# Nanobody substitutions against the toxin RelE

The target is the addiction module toxin RelE from Sphingomonadaceae.

Target sequence: MRQIEWMGSSKEDLMDMPEDVRGVFGHGLYLAQEGQRHTNAKPYGSNIELIERHDGDTYRCIYSVNIGDDIYVLHAFQKKSTSGIAVPKHVKATIDARFKAAKLLAAAKKAQSKQDI

Starting nanobody, numbered sequentially along the chain: QVKLQQSGGGLVQPGGSLRLSCAASESVTGVYVVGWYRQAPGNQRELVATITSGGSISYADSVKGRFTISRDNAKNTVYLQMNNLEPGDTAVYYCNLFIYLSILNYLVYWGQGTQVTVSS

This is the structural model for those sequences.
């Protein structure tokens, strides 16, 4: 089973969500570990986005399946219903920075695996 | 230990309808997701519909508008109503129960599978 790698504070951010939302996102990540995709999964650039609505708020989880052998959770966040539709600039910047960090981590893991053989 | 007993399925003509059932051996509480999957020979298993403990429903694009997932809590049973069936819907259908305990800590149960065959 592929491992989950949590970039930055993404684990803590997801764990702060309502339990029903954590259940949906947990299920989506389980499917990703099995090499499958949730019916709600949508492209987010080269990554994948899960979206769940709960009590008028929208929750999102961005993860990658195309970096090495693991699943990289880049960001989990809430967007209140009174906010605009666009992802705030700082949220996009966080996802972009963590995507770059995830690629570096995956490359380091691949190099280490070859040395250990 | 939860067991999932599937029923329904069979042979149907194109445009026909079938209803699949997935009965749990006991009441499931807390946070969970029930999913219907299908797998045709030589293909990867495909998730086609989900219903959460909170009642949230999702469908694969290939079945949207034709399939309906529903739940009867009194019978601990989840259904998949399949309408306007096409030959491409031919597969073994599986129900799956995903129980969320905490992040990365869950229980997973599978039904035994039910053949659905759509042929002219």
């Amino acid at each position: 089973m592929r491992q989950i790698e949590w970039m930055g504070s993404s684990k803590e951010d997801l764990m702060d969500m309502p339990e029903d939302v954590r259940g949906v996102f947990g299920h989506g990540l389980y499917l990703a570990q099995e090499g499958q995709r949730h019916t709600n999964a949508k492209p987010y650039g080269s990554n994948i986005e899960l979206i769940e609505r709960h009590d008028g708020d929208t929750y999102r989880c961005i993860y990658s399946v195309n970096i090495g052998d693991d699943i990289y959770v880049l960001h989990a966040f809430q967007k209140k219903s009174t906010s605009g539709i666009a992802v705030p600039k700082h949220v996009k910047a966080t996802i972009d920075a963590r995507f770059k960090a995830a690629k570096l981590l995956a490359a380091a893991k691949k190099a280490q695996s070859k040395q250990d053989i | 230990q939860v067991k999932l007993q599937q029923s329904g399925g069979g042979l149907v003509q194109p445009g026909g309808s079938l209803r699949l059932s997935c009965a749990a051996s006991e009441s499931v509480t807390g946070v969970y997701v029930v999913g219907w999957y299908r797998q045709a020979p030589g293909n990867q298993r495909e998730l086609v519909a989900t219903i959460t403990s909170g009642g949230s429903i999702s469908y694969a694009d290939s079945v949207k508008g034709r399939f309906t997932i529903s739940r009867d809590n009194a019978k601990n049973t989840v259904y998949l109503q399949m309408n306007n069936l096409e030959p491409g819907d031919t597969a073994v259908y599986y129900c799956n129960l995903f129980i969320y305990l905490s992040i990365l800590n869950y229980l997973v149960y599978w039904g035994q599978g039910t053949q659905v065959t759509v042929s002219s």

Nothing is measured in a laboratory here: every structure and every outcome is a computed prediction.

## 1. I99V

The first mutant shortens binder I99, a CDR3 residue with no stable target contact. Predicted affinity is essentially unchanged. Valine makes no stable contact either, and the starting design remains the incumbent.

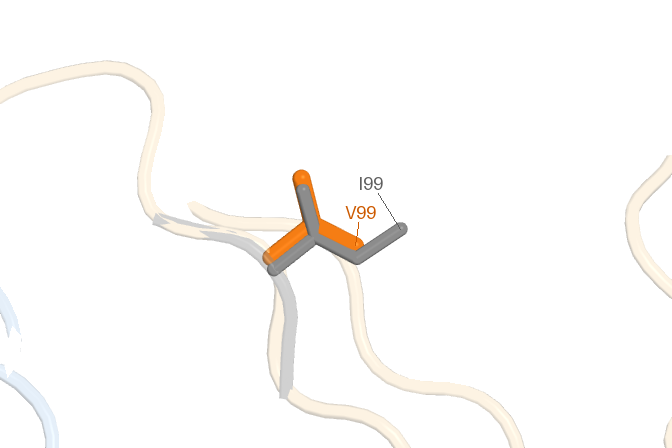
I99V, with no target residue near enough to draw; close-ups show the old side chain in gray, the new in orange and target residues in blue. These views use one predicted model apiece and draw its polar contacts as dashes; the discussion ignores those that don't recur across predictions.

## 2. S58K and Y100F

In CDR2, S58 hydrogen-bonds to target loop residues T39 and N40; in CDR3, Y100 rests on the target's helical R22 and G23. Together the substitutions are expected to hurt and are dropped. F100 keeps both contacts, but K58 merely lies against N40, and binder L104 leaves target W6. The lost hydrogen bonds are a plausible cause, though neither substitution is isolated.

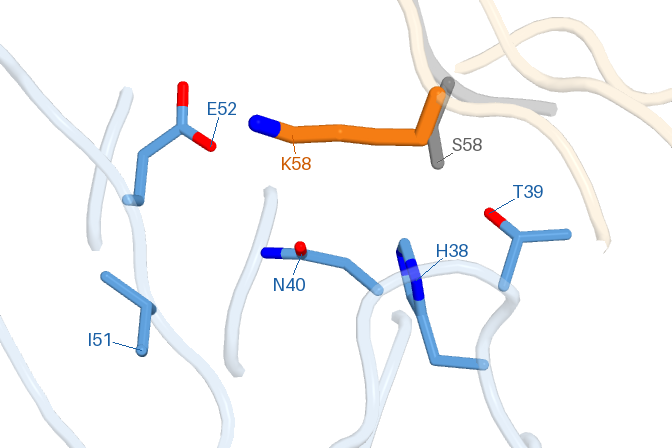
S58K beside target H38, T39, N40, I51 and E52.

## 3. V33I

V33 in CDR1 touches H27 on a target helix. Predicted affinity is higher with isoleucine, and this mutant becomes the incumbent. The contact partner is still H27, so the extra methylene may simply fill the space more closely.

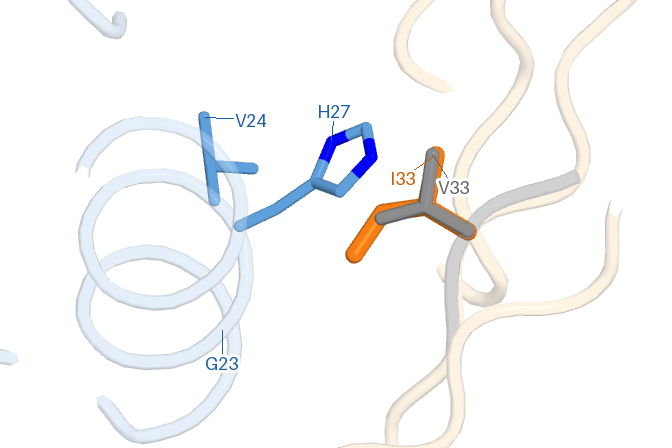
V33I with target G23, V24 and H27.

## 4. G54R

G54 in CDR2 only grazes target D20. Arginine is predicted to be harmless but no better, and is not kept. It forms salt bridges with target D20 and D55 and a hydrogen bond to H54. Elsewhere, binder S56 loses its bond to target E52, binder I103 leaves M15, and binder Y106 switches its bond from the G26 backbone to Q33. Gains and losses may cancel.

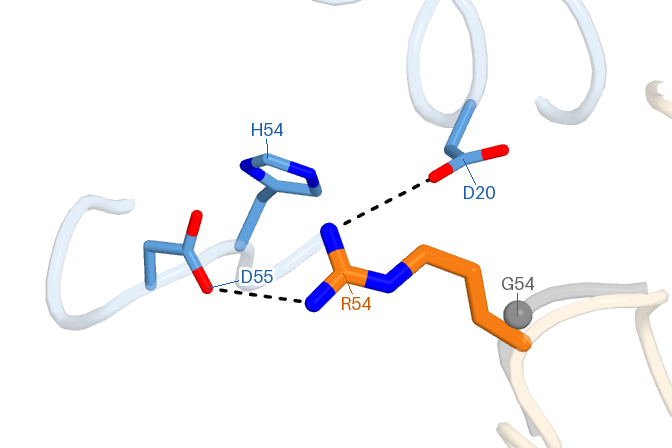
G54R with target D20, H54 and D55.

## 5. F98H

The ring of F98 in CDR3 lies against target helix residues G26, H27 and Y30. With histidine, predicted affinity is far lower, and the incumbent stands. The mutant cannot be placed reliably on the target, which suggests that a smaller, polar ring suits this patch poorly.

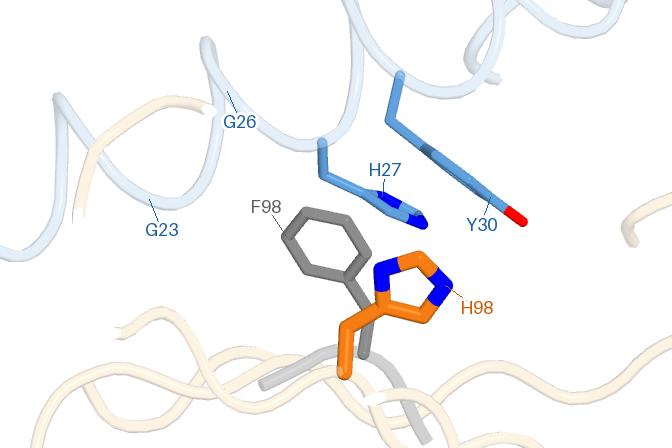
F98H with target G23, G26, H27 and Y30.

## 6. S56L and S58A

Both CDR2 serines make hydrogen bonds, S56 to target strand residue E52 and S58 to T39 and N40. Replacing them is predicted to be harmful, so both stay. L56 only brushes E52 and R53, and A58 hardly reaches the loop. Removing the hydroxyls probably explains the loss, although their separate shares are unknown.

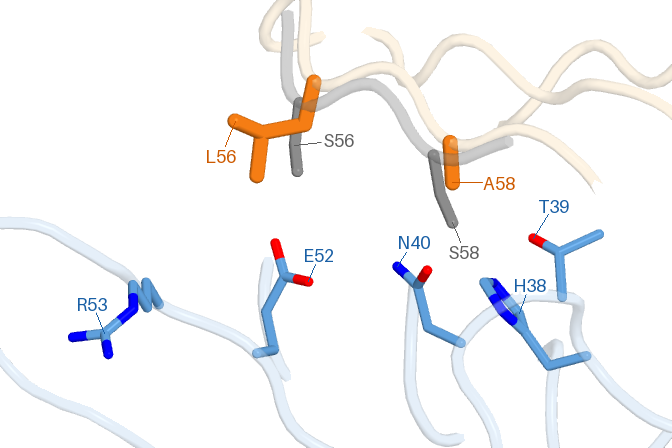
S56L and S58A with target H38, T39, N40, E52 and R53.

## 7. T50F

T50 in CDR2 makes only marginal contact with target H27, H38 and T39. Phenylalanine is expected to help and joins I33 in the new incumbent. Its ring settles against H38 and N40, while binder I33 gains contact with target V24 and framework Y37 hydrogen-bonds to H27. It appears to fill a gap that threonine leaves open.

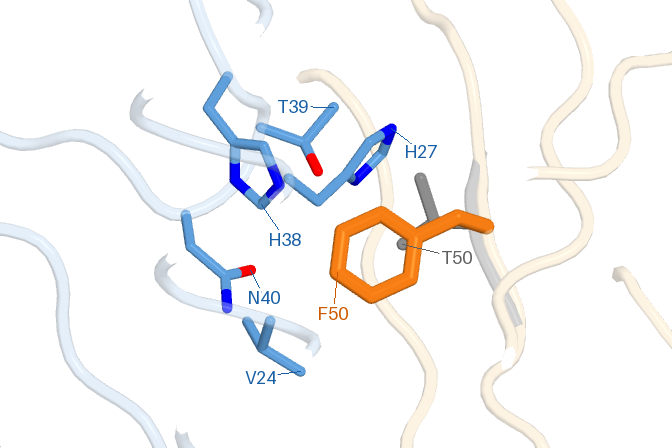
T50F with target V24, H27, H38, T39 and N40.

## 8. I33Y

Binder I33 now contacts target V24 and H27. Tyrosine is expected to hurt badly and is rejected. No dependable binding arrangement emerges; a site that accepts valine and isoleucine probably lacks room for a phenol ring.

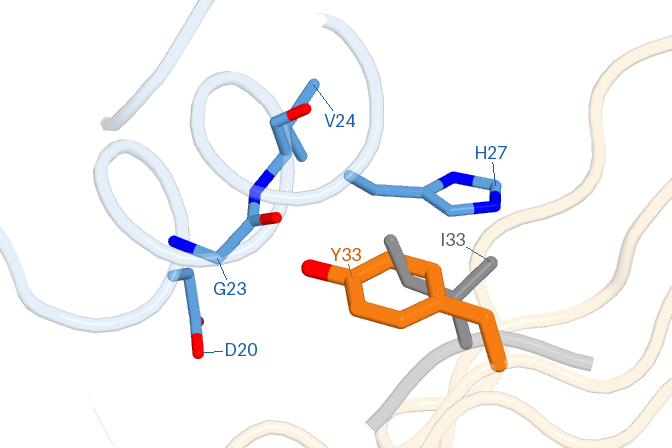
I33Y with target D20, G23, V24 and H27.

## 9. Y100E and V108Q

In CDR3, Y100 lies against target E19, R22 and G23, and V108 against Y30. The double mutant has higher predicted affinity and becomes the incumbent. E100 forms a salt bridge with R22, and Q108 adds a hydrogen bond to its contact with Y30. Binder F50 also reaches V24 and binder T52 bonds to D20, while binder Y37 and F98 lose touch with L31 and G26, respectively. Both new side chains have complementary polar partners, so either or both could be responsible.

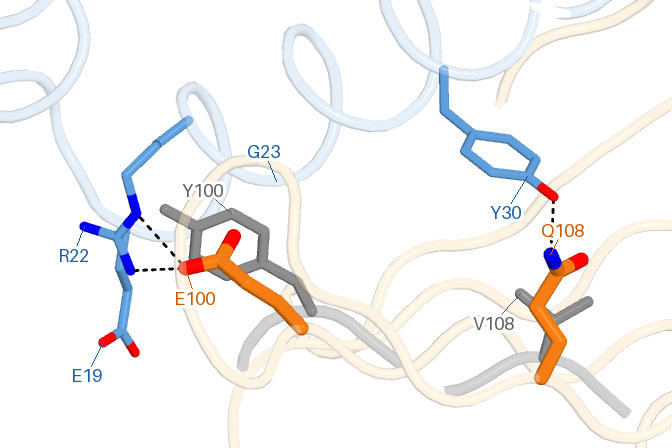
Y100E and V108Q with target E19, R22, G23 and Y30.

## 10. F50W and I103Y

Binder F50 contacts target V24, H38 and N40, and I103 in CDR3 contacts W6 and M15. Enlarging both is predicted to be very harmful, and neither change is kept. W50 adds a hydrogen bond to T39, and Y103 extends to K11, L14 and R22. However, binder I33, L47 and L104 lose their contacts with V24, L31 and I4, respectively. One or both larger rings may push neighbors off the target.

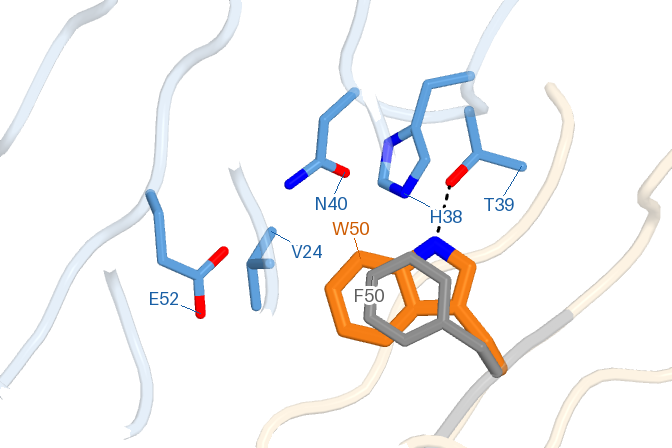
F50W with target V24, H38, T39, N40 and E52.

## 11. T52R

T52 in CDR2 touches and hydrogen-bonds to target D20. Arginine gives much lower predicted affinity, so threonine stays. Despite its opposite charge, R52 forms no salt bridge with D20 and only lies against it and V24. The binder also loses the contacts of L47 with L31, F50 with N40 and S56 with E52, suggesting that the long side chain disturbs a close fit.

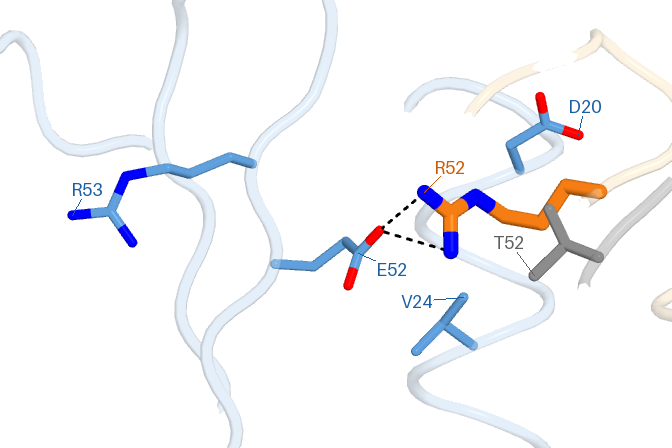
T52R with target D20, V24, E52 and R53.

## 12. F50Y and S56H

Binder F50 sits against target V24, H38 and N40, while S56 bonds to E52. This pair of substitutions is expected to hurt greatly and is discarded. Y50 hydrogen-bonds to N40 and E52, H56 contacts target H54 instead of E52, and binder L47 leaves L31. The new bonds apparently fail to offset the rearrangement, but neither substitution can be blamed alone.

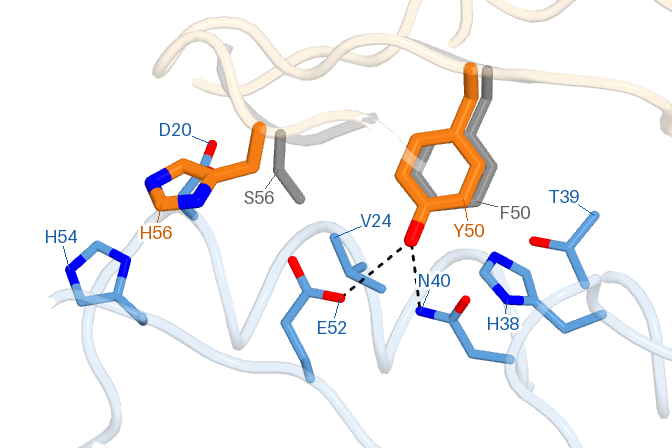
F50Y and S56H with target D20, V24, H38, T39, N40, E52 and H54.

## 13. F50L

Leucine alone replaces the binder ring that spans target V24, H38 and N40. Predicted affinity falls steeply, and F50 is retained. L50 reaches only H38. Framework R45 gains a backbone bond to target Q36, but binder I33, Y37 and L47 each lose an interaction. Hydrophobicity seems insufficient without the ring's reach and shape.

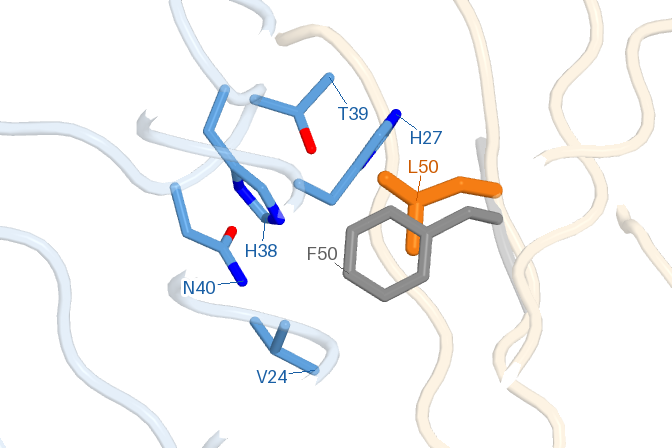
F50L with target V24, H27, H38, T39 and N40.

## 14. S58N and F98I

Binder S58 bonds to target T39 and N40, and F98 rests on H27 and Y30. Changing both is predicted to be severely harmful, leaving the incumbent in place. The modelled complex is too uncertain to assign contacts. The result fits the earlier sensitivity of F98, though N58 may contribute.

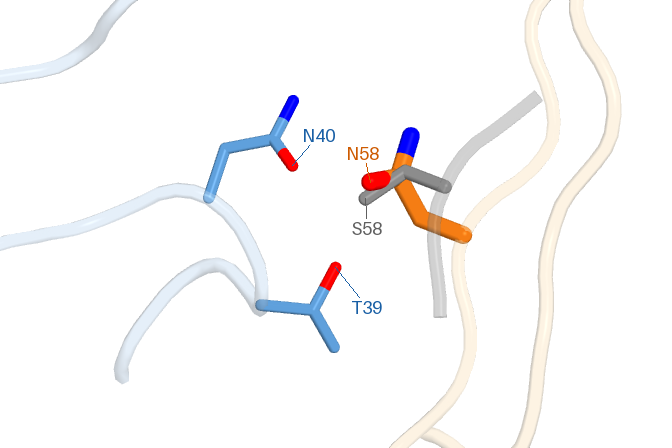
S58N with target T39 and N40.

## 15. S56R

This mutant changes only binder S56, the hydrogen-bond partner of target E52. Predicted affinity is lower, and serine stays. R56 does form a salt bridge with E52, but binder I33, F50 and T52 lose packing against V24, N40 and D20, respectively. Accommodating the longer side chain probably costs more than the charge pair returns.

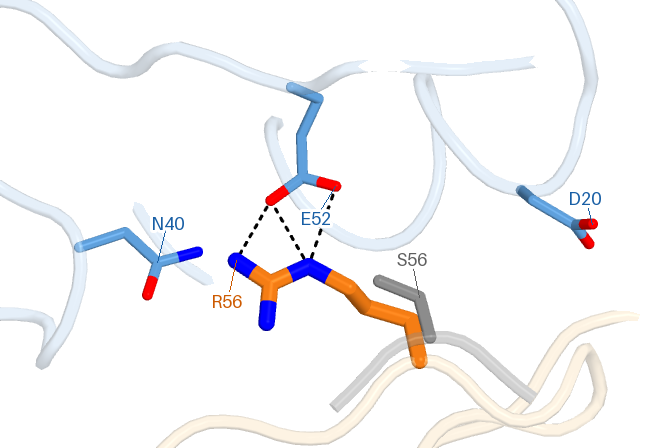
S56R with target D20, N40 and E52.

## 16. F50S and Y59M

Binder F50 covers target V24, H38 and N40, whereas Y59 in CDR2 only skims T39. The mutant is expected to hurt substantially and is not adopted. M59 remains peripheral, and S50 scarcely reaches H38. The R45 backbone bond to Q36 appears again, but binder I33, L47 and T52 lose interactions. Given F50L, removing the ring is the likelier cause.

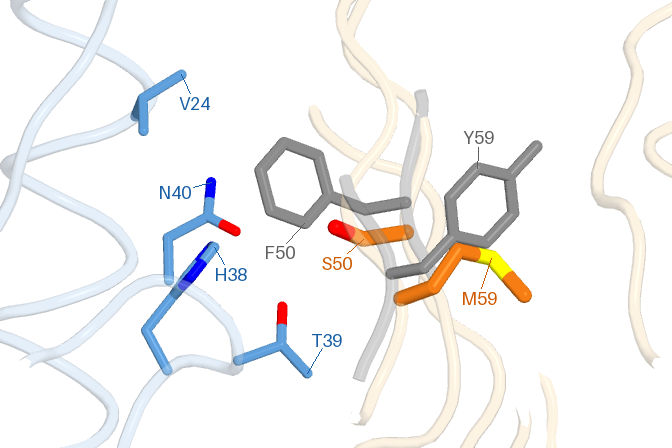
F50S and Y59M with target V24, H38, T39 and N40.

## Final design and what the target favors

The best design is mutant 9, which carries V33I, T50F, Y100E and V108Q. Its predicted affinity is far higher than that of the starting nanobody, and its interface is modelled with confidence.

Final sequence: QVKLQQSGGGLVQPGGSLRLSCAASESVTGVYIVGWYRQAPGNQRELVAFITSGGSISYADSVKGRFTISRDNAKNTVYLQMNNLEPGDTAVYYCNLFIELSILNYLQYWGQGTQVTVSS

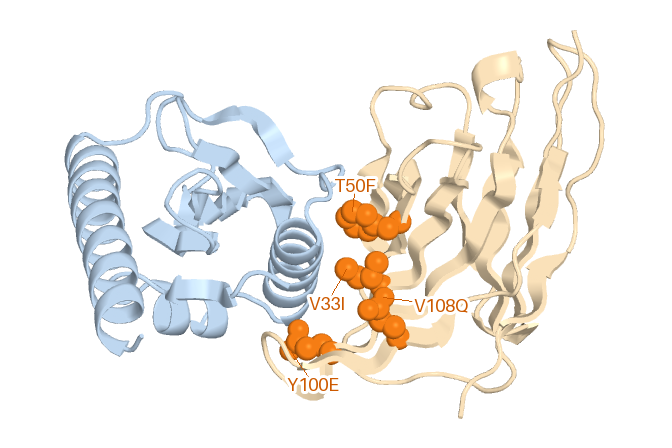
The final complex, with the target in pale blue, the binder in pale orange and side chains that differ from the start as orange spheres.

The predictions favor closely fitted nonpolar side chains against the target helix bearing V24, H27 and Y30 and the adjacent loop: isoleucine at binder position 33 and phenylalanine at 50 and 98. Binder I103 and L104 extend this packing to target I4, W6 and M15, although neither is varied alone.

Around these, the predictions favor short hydroxyl side chains in CDR2, with T52 bonding to target D20, S56 to E52, and S58 to T39 and N40; the evidence for S58 comes only from double mutants. In CDR3, glutamate at 100 facing target R22 and glutamine at 108 facing Y30 are favored as a pair. Positions 54 and 99 tolerate the substitutions tried, without predicted gain.

The changes to avoid are tyrosine at 33, loss of either phenylalanine, and arginine at 52 or 56, even with acidic target residues nearby. On this surface, a new salt bridge or hydrogen bond is not expected to help when it comes at the cost of the surrounding fit.